# Designing a minibinder against a Rhizobium DUF6455 protein

The target is a DUF6455 family protein from Rhizobium.

Target sequence: MSILNYFIRVNEHAMLLEAMTAKLGLTAHLEELPDHRNVMKRAGQRCLACSRPHDCADWLEDNDEPEQAPRFCRNRDLFARMRDQMLADQAAQNSL

Starting binder sequence: RDLFEEFKEFLYDKFMRLRMFLSRSEWRKFEPRIEAAMEAAEKAIEAAEDDGGDDDDDRRRFFKKPKAKLDKLFDEIYDEAERERERERRRRRR

Folding the sequences together gives this model.
């Protein structure tokens, strides 16, 4: 297997992962996590195992302010947990 | 065991760390150098396989130099990005 082709795949999936994170409004929350680098590294591995990068790109274009990742996304549960935590943190701040 | 899989794991770790460090515009700036280095590593590994034998010690040497060159490139990119960010901060000082 080509090293260059592997790099291209990693780069493509990393771009999609970052775009999905941003689309769901999770970028700032992720950067606040103490282990965010490991979280994203593991998420990237799940994304590399995904066989649907073109469907992911299409979904990102078709959805402006989604609350959930698409059902085919292997990081769907991760994103749901992150969003729940972000909303809980915001609610706690507001109640002070 | 599978030395090529070990090399891919090395690449994956280095790429993800660098990509999370760089902004999108910085990544676009450095991406051509990274791609050229990937192609150079591929050629170096292929050339070493032609010269080396089949044993595991020879196969491990195929990846040693490409790994070292890639480590050096990544370190240079980190340093260049940090220096550019520092120059921007100085230009924007009040």
């Amino acid at each position: 297997m080509s090293i260059l082709n592997y790099f291209i795949r990693v780069n493509e999936h990393a771009m999609l992962l970052e775009a999905m994170t941003a689309k769901l409004g999770l970028t700032a929350h992720l950067e606040e996590l103490p282990d965010h680098r490991n979280v994203m590294k593991r998420a990237g591995q799940r994304c590399l195992a995904c066989s649907r990068p073109h469907d992911c790109a299409d979904w990102l274009e078709d959805n402006d302010e989604p609350e959930q990742a698409p059902r085919f996304c292997r990081n769907r549960d991760l994103f749901a947990r992150m969003r729940d935590q972000m909303l809980a943190d915001q609610a706690a701040q507001n109640s002070l | 065991r599978d030395l090529f899989e070990e090399f891919k794991e090395f690449l994956y770790d280095k790429f993800m760390r660098l990509r999370m460090f760089l902004s999108r515009s910085e990544w676009r700036k450095f991406e051509p150098r990274i791609e050229a280095a990937m192609e150079a590593a591929e050629k170096a590994i292929e050339a070493a396989e032609d010269d080396g034998g089949d044993d595991d010690d020879d196969r491990r040497r195929f990846f040693k130099k490409p790994k070292a060159k890639l480590d050096k490139l990544f370190d240079e990119i980190y340093d260049e990005a940090e220096r550019e960010r520092e120059r921007e901060r100085r230009r924007r000082r009040r």

All structures and effects on binding described here come from computation, and none has been measured.

1. What does Phe15Lys/Arg24Gln do to the starting design? It is predicted to diminish binding sharply. Binder Phe15 originally rests against target Phe7 and Val10, while binder Arg24 has no lasting contact. The variant cannot be placed reliably on the target, so its contacts are unknown. Putting a charged lysine against two nonpolar side chains is the likelier cause, though the swaps are not tested separately. The starting design remains the current lead.

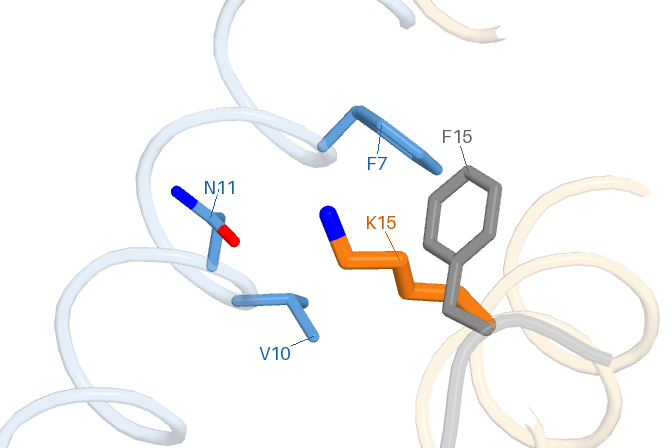
Phe15Lys is shown with the old side chain in gray, the new one in orange, and target Phe7, Val10 and Asn11 in blue. These views use one predicted model apiece and draw its polar contacts as dashes; the text follows the consensus of the predictions, so the two can differ.

2. How does Glu35Asn/Ile45Met, in the binder's second helix, compare with the current lead? Predicted binding diminishes. Binder Glu35 lies against target Phe7, which the shorter asparagine only grazes, while Met45 makes fuller contact with target Ile3 than isoleucine did. Although a few contacts appear elsewhere, binder Arg19 loses its hydrogen bond to target Asn11 and binder Trp27 leaves target Phe7. The gains apparently fail to cover the losses.

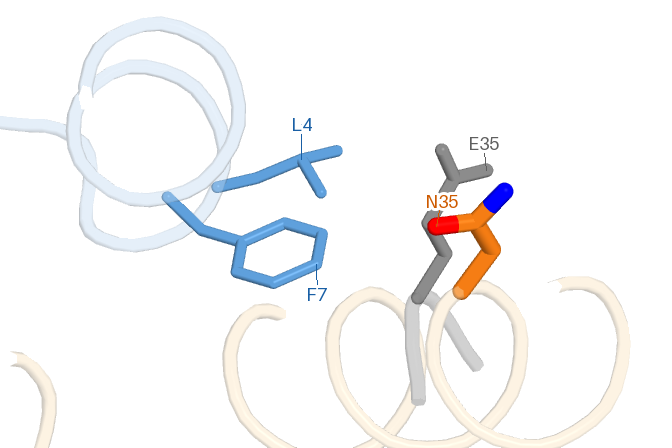
Glu35Asn is shown beside target Leu4 and Phe7.

3. What follows from adding two aromatic residues with Met20Tyr/Arg24Trp? The pair is expected to diminish binding. Binder Met20 sits against target Arg37 and Met40; tyrosine keeps Met40 but exchanges Arg37 for Glu18. Binder Trp24 reaches target Met15 from a position that had no regular partner. A rigid ring may fit position 20 less well than flexible methionine, but either swap could be responsible.

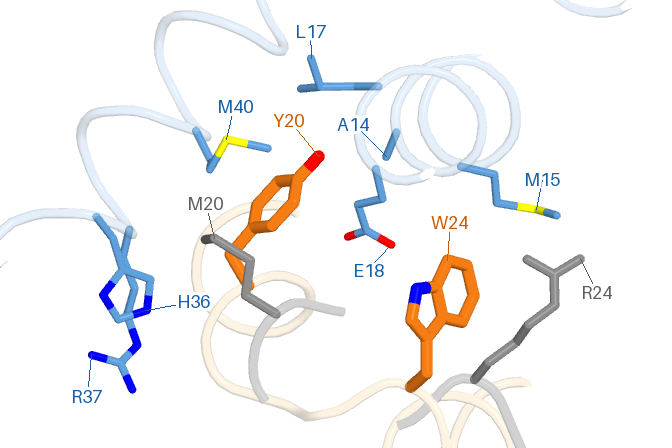
Met20Tyr/Arg24Trp appears among target residues including Met15, Glu18, Arg37 and Met40.

4. How does the binder fare with Lys8Tyr/Glu42Asn? Its modelled binding diminishes. Binder Tyr8 keeps lysine's contact with target Tyr6, reaches target Ile3 and adds hydrogen bonds, including one to the backbone of target Met1. Meanwhile, binder Asn42 retains target Ile3 but gives up glutamate's packing and hydrogen bond with target Ser2. Losing that acidic anchor plausibly outweighs what the tyrosine adds.

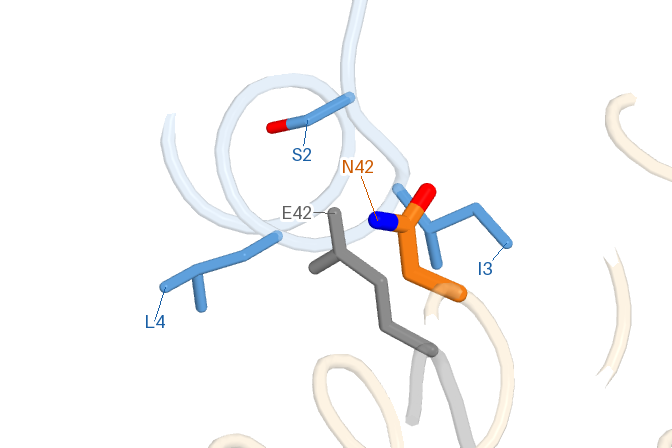
Glu42Asn is drawn with target Ser2, Ile3 and Leu4.

5. What is the effect of the single swap Tyr12Ala? It is predicted to diminish binding. Binder Tyr12 fits among target Val10, Lys41, Gly44, Gln45 and Leu48, and hydrogen-bonds to the backbones of Lys41 and Gln45. Alanine merely brushes target Tyr6 and Gln45. Some packing appears elsewhere, but binder Trp27 and Glu31 both lose their hydrogen bonds to target Asn11. The tyrosine seems to bridge two helical stretches of the target, which a methyl group is too small to do.

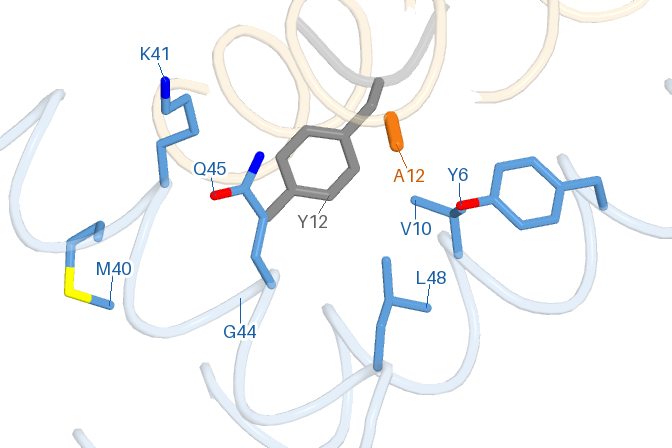
Tyr12Ala is shown amid target Val10, Lys41, Gly44, Gln45 and Leu48.

6. Does Met38Leu change anything? Predicted binding stays about the same, and the swap is not kept. Binder Met38 meets target Ile3, Leu4 and Phe7. Leucine holds Ile3 and Phe7 but lets go of Leu4, while binder Glu31 picks up a contact with target Phe7. This nonpolar patch appears to accept either hydrophobic side chain.

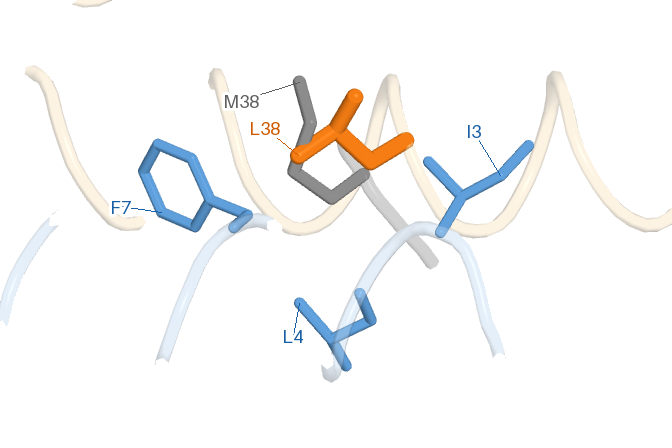
Met38Leu is seen against target Ile3, Leu4 and Phe7.

7. What happens with Phe4Asn/Tyr12Ile in the first helix? Computed binding diminishes greatly. Binder Phe4 covers target Met1 and Ile3, whereas asparagine finds no stable partner. Of the tyrosine's many neighbors, binder Ile12 keeps only target Leu48, and the backbone hydrogen bonds disappear. Binder Met16 moves against target Gly44 and Leu48, apparently without compensating. As in trial 5, the missing tyrosine probably matters, and the swap at position 4 may add to the cost.

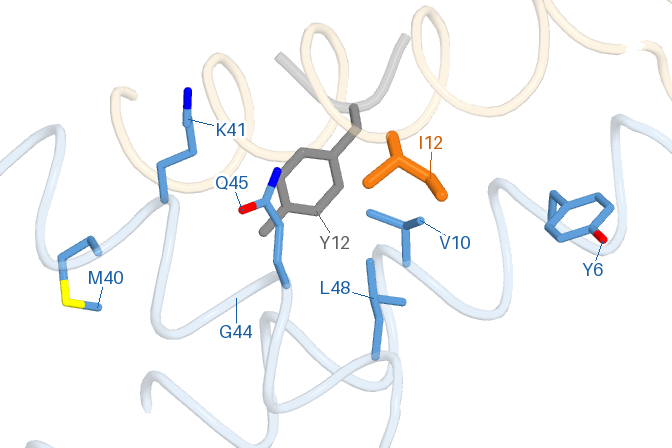
Tyr12Ile is drawn with target residues including Val10, Lys41, Gln45 and Leu48.

8. Where does Phe4Met/Ile34Met leave the design? Binding is expected to be essentially unchanged, so the current lead stands. Binder Met4 only skims target Ile3, where phenylalanine engaged both Met1 and Ile3. Binder Met34 contacts target Phe7 as isoleucine did. Unless the swaps offset each other, the ring at position 4 seems dispensable and position 34 tolerates another nonpolar chain.

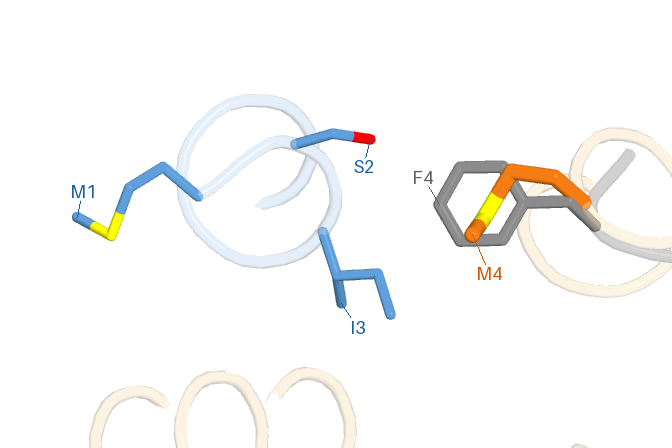
Phe4Met is shown near target Met1, Ser2 and Ile3.

9. What about Ile34Thr on its own? This swap is predicted to diminish binding. Like isoleucine, binder Thr34 touches target Phe7, so the local contact alone does not explain the result. Farther away, binder Tyr12 loses packing with target Lys41, binder Met20 leaves target Arg37, and binder Arg19 drops its hydrogen bond to target Asn11. A smaller, more polar side chain may cover the aromatic ring less well than isoleucine or methionine and let the interface shift.

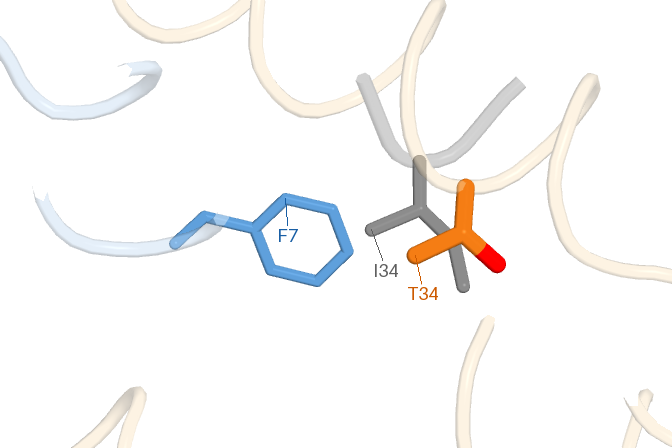
Ile34Thr is shown next to target Phe7.

10. How does the design respond to Lys8Val/Met20Trp? Modelled binding diminishes steeply. Binder Val8 preserves the contact with target Tyr6. Binder Trp20 retains target Arg37 and Met40, adds target Leu30 and His36, and hydrogen-bonds to His36. These richer contacts do not account for the decline. Together with trial 3, the result suggests that bulky rings suit position 20 poorly, although valine's low preference for helices could also contribute.

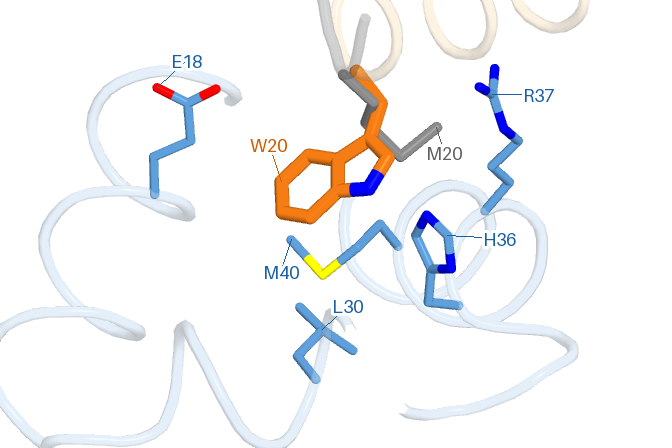
Met20Trp appears with target Glu18, Leu30, His36, Arg37 and Met40.

11. What does Glu42Leu do? It is predicted to diminish binding by a wide margin. Binder Glu42 lies against target Ser2 and Ile3 and hydrogen-bonds to Ser2; with leucine, no dependable bound arrangement emerges. These target residues lie at the start of a helix, where exposed backbone NH groups generally favor a hydrogen-bond acceptor, especially a negative one. Leucine's side chain offers neither feature, which may explain so large an effect from one swap.

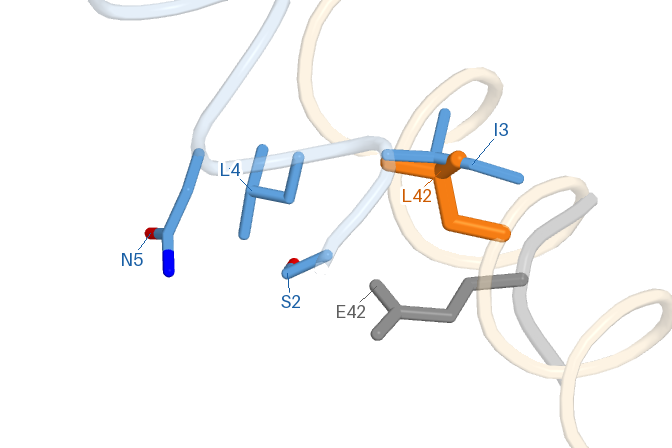
Glu42Leu, laid onto the earlier design's pose, is shown with target Ser2, Ile3, Leu4 and Asn5.

12. What comes of reversing a charge with Arg17Asp? The swap is predicted to boost binding, and the variant becomes the current lead. Binder Arg17 holds a positive charge close to target Lys41, which is also positive. Aspartate forms a salt bridge with that lysine, and binder Met20 now packs against it too. Turning repulsion into attraction is the likely source of the gain.

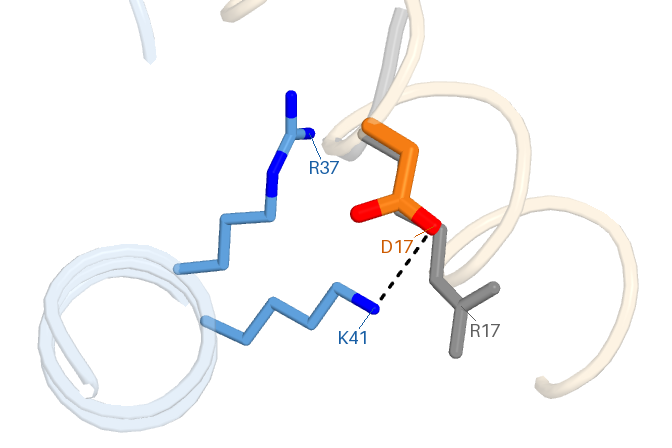
Arg17Asp is drawn with target Arg37 and Lys41.

13. How does Glu42Asp/Phe63Tyr perform on top of Arg17Asp? It boosts computed binding, and both swaps join the current lead. Just before this swap, binder Glu42 hydrogen-bonds to the backbone of target Leu4. Aspartate bonds to the backbones of both target Ile3 and Leu4 while staying against Ser2 and Ile3. Binder position 63, in the third helix, has no persistent target contact with either residue. The shorter acid probably caps the target helix more neatly, though an indirect contribution from Tyr63 cannot be excluded.

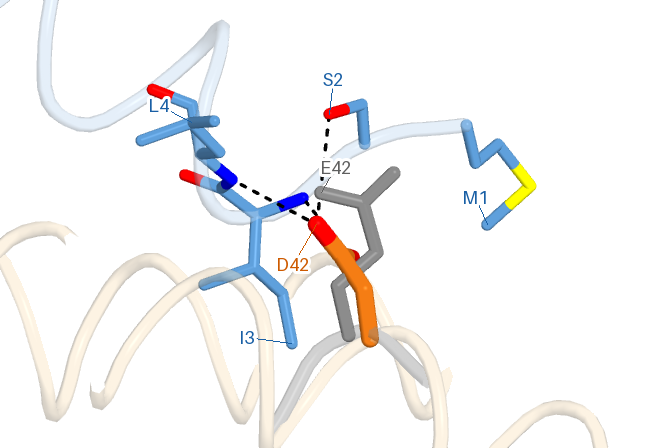
Glu42Asp is shown alongside target Met1, Ser2, Ile3 and Leu4.

14. What is the result of Tyr12Arg/Glu35Gln? Relative to the current lead, binding is expected to diminish. Binder Arg12 makes backbone hydrogen bonds with target Tyr6 and Gln45 but loses the tyrosine's broad packing. Binder Gln35 keeps glutamate's contacts with target Leu4 and Phe7. Binder Met16 takes over some of the tyrosine's former neighbors, while binder Phe4 comes away from the target's first three residues. This rearrangement points toward position 12, in line with trials 5 and 7.

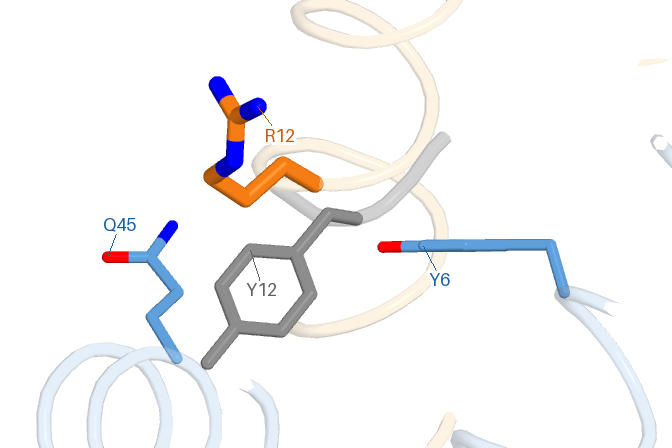
Tyr12Arg is shown with target Tyr6 and Gln45, with the old binder laid onto the new pose.

15. Does Phe4His make a difference? Modelled binding holds roughly level, and the current lead keeps phenylalanine. Binder Phe4 lies across target Met1, Ser2 and Ile3. Histidine packs against Ile3 alone but adds a hydrogen bond to the Met1 backbone, and binder Glu39 gains contact with target Leu4. The exchange looks about even, supporting the suggestion from trial 8 that position 4 has some latitude.

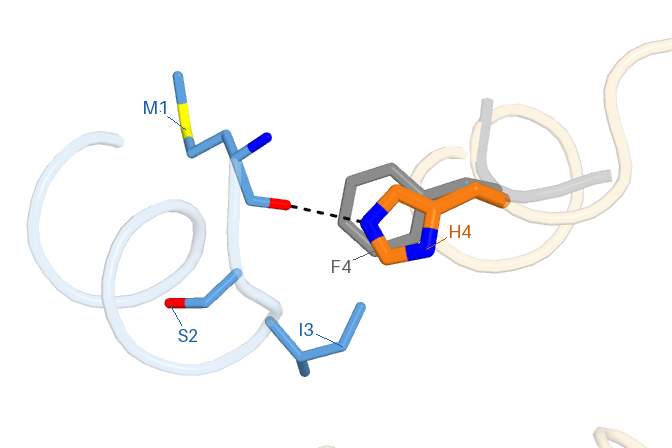
Phe4His appears beside target Met1, Ser2 and Ile3.

16. How does Lys8Leu/Phe15His compare? The pair is predicted to boost binding, and both swaps are carried forward. Their direct partners are unchanged, so the contacts give no clear explanation: binder position 8 still meets target Tyr6, and position 15 still meets target Phe7, Val10 and Asn11. Elsewhere, binder Tyr12 gains target Tyr6, binder Glu39 gains target Leu4, and binder Phe4 loses target Ser2. Leucine may offer the target's tyrosine a better nonpolar surface, while histidine, unlike the lysine of trial 1, preserves a flat, mostly uncharged ring. Neither swap can be credited alone.

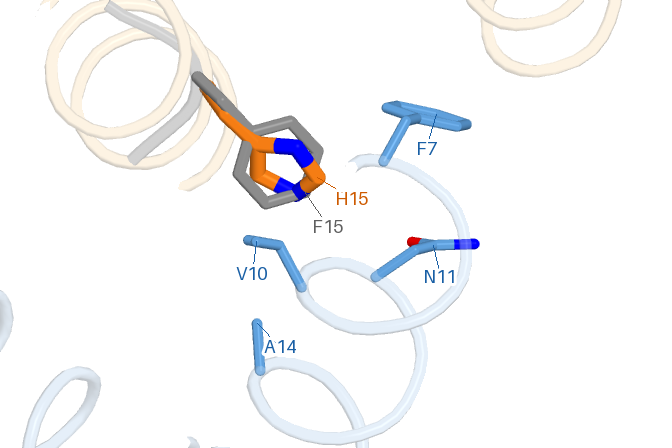
Phe15His is drawn with target Phe7, Val10, Asn11 and Ala14.

17. What happens when Arg19His/Met38Leu is introduced? Predicted binding diminishes. Binder Arg19 hydrogen-bonds to target Asn11, lies along target Ala14 and Glu18, and forms a salt bridge with Glu18. Histidine keeps Ala14 and hydrogen-bonds to Glu18, but the salt bridge and the link to Asn11 are gone. Binder Leu38 retains all of methionine's partners here and made little difference in trial 6, so losing arginine's reach and charge is the more probable cause.

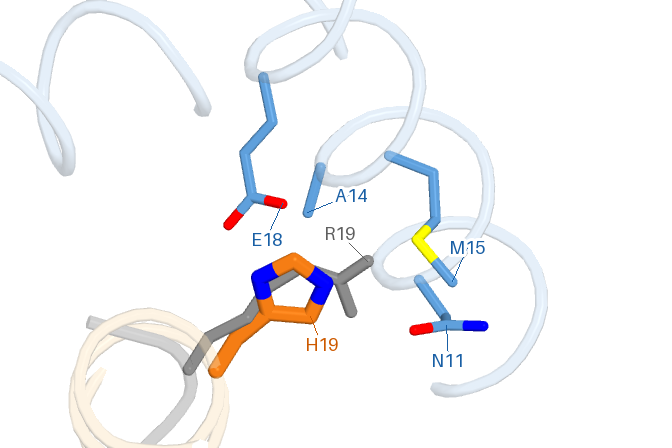
Arg19His is shown with target Asn11, Ala14, Met15 and Glu18.

18. What effect does Leu8Ile/Trp27Arg have? It is computed to diminish binding and is not adopted. Binder Ile8 still touches target Tyr6. Binder Trp27 rests on target Phe7 and hydrogen-bonds to target Asn11, and arginine trades both for a salt bridge with target Glu18. Binder His15 switches from packing to hydrogen bonding with Asn11, and binder Glu31 also leaves target Phe7. Uncovering that ring may cost more than the salt bridge returns, though isoleucine's branching near the backbone could matter too.

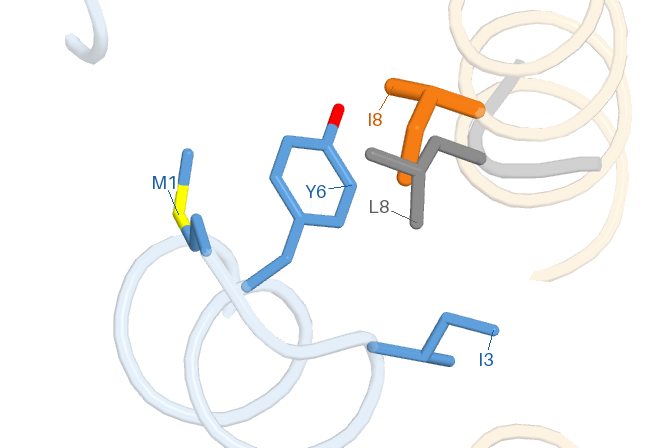
Leu8Ile is seen near target Met1, Ile3 and Tyr6.

The best design overall is the current lead from trial 16, which carries Lys8Leu/Phe15His/Arg17Asp/Glu42Asp/Phe63Tyr. Together these swaps are predicted to boost binding greatly over the start, and the interface is modelled with confidence.

Final binder sequence: RDLFEEFLEFLYDKHMDLRMFLSRSEWRKFEPRIEAAMEAADKAIEAAEDDGGDDDDDRRRFYKKPKAKLDKLFDEIYDEAERERERERRRRRR

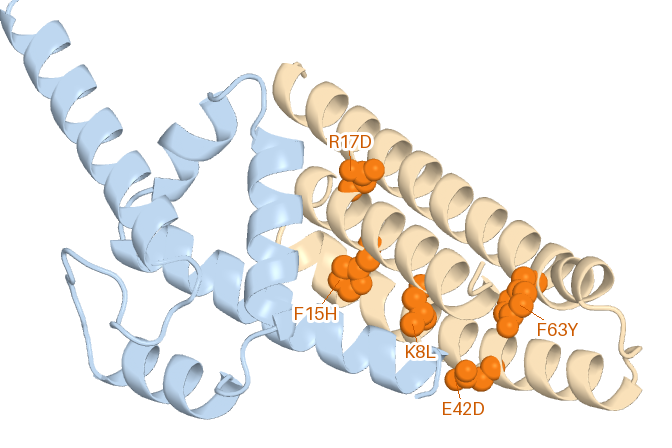
The whole final complex is shown with the target in pale blue, the binder in pale orange, and the side chains that differ from the start as orange spheres.

Against this target, the predictions favor nonpolar cover for its Ile3, Leu4, Tyr6, Phe7 and Val10. On the binder, that means isoleucine or methionine at 34, methionine or leucine at 38, and tryptophan at 27, which also hydrogen-bonds to target Asn11. Leucine at 8 and histidine at 15 are favored as a pair. Binder Tyr12 appears central, combining broad packing with hydrogen bonds to the target backbone, and every variant that replaces it has weaker predicted binding. Binder position 4 is more forgiving, with methionine and histidine both appearing in neutral variants.

The predictions also favor three well-placed charges on the binder: an acid at 42, preferably aspartate, at the start of the target's first helix; aspartate at 17, facing target Arg37 and Lys41; and arginine at 19, spanning target Asn11 and Glu18. Single swaps argue against leucine at binder position 42, threonine at 34, alanine at 12 and a positive charge at 17. Paired swaps argue less firmly against lysine at 15, arginine at 27, and bulky rings in place of binder Met20, even where they add contacts.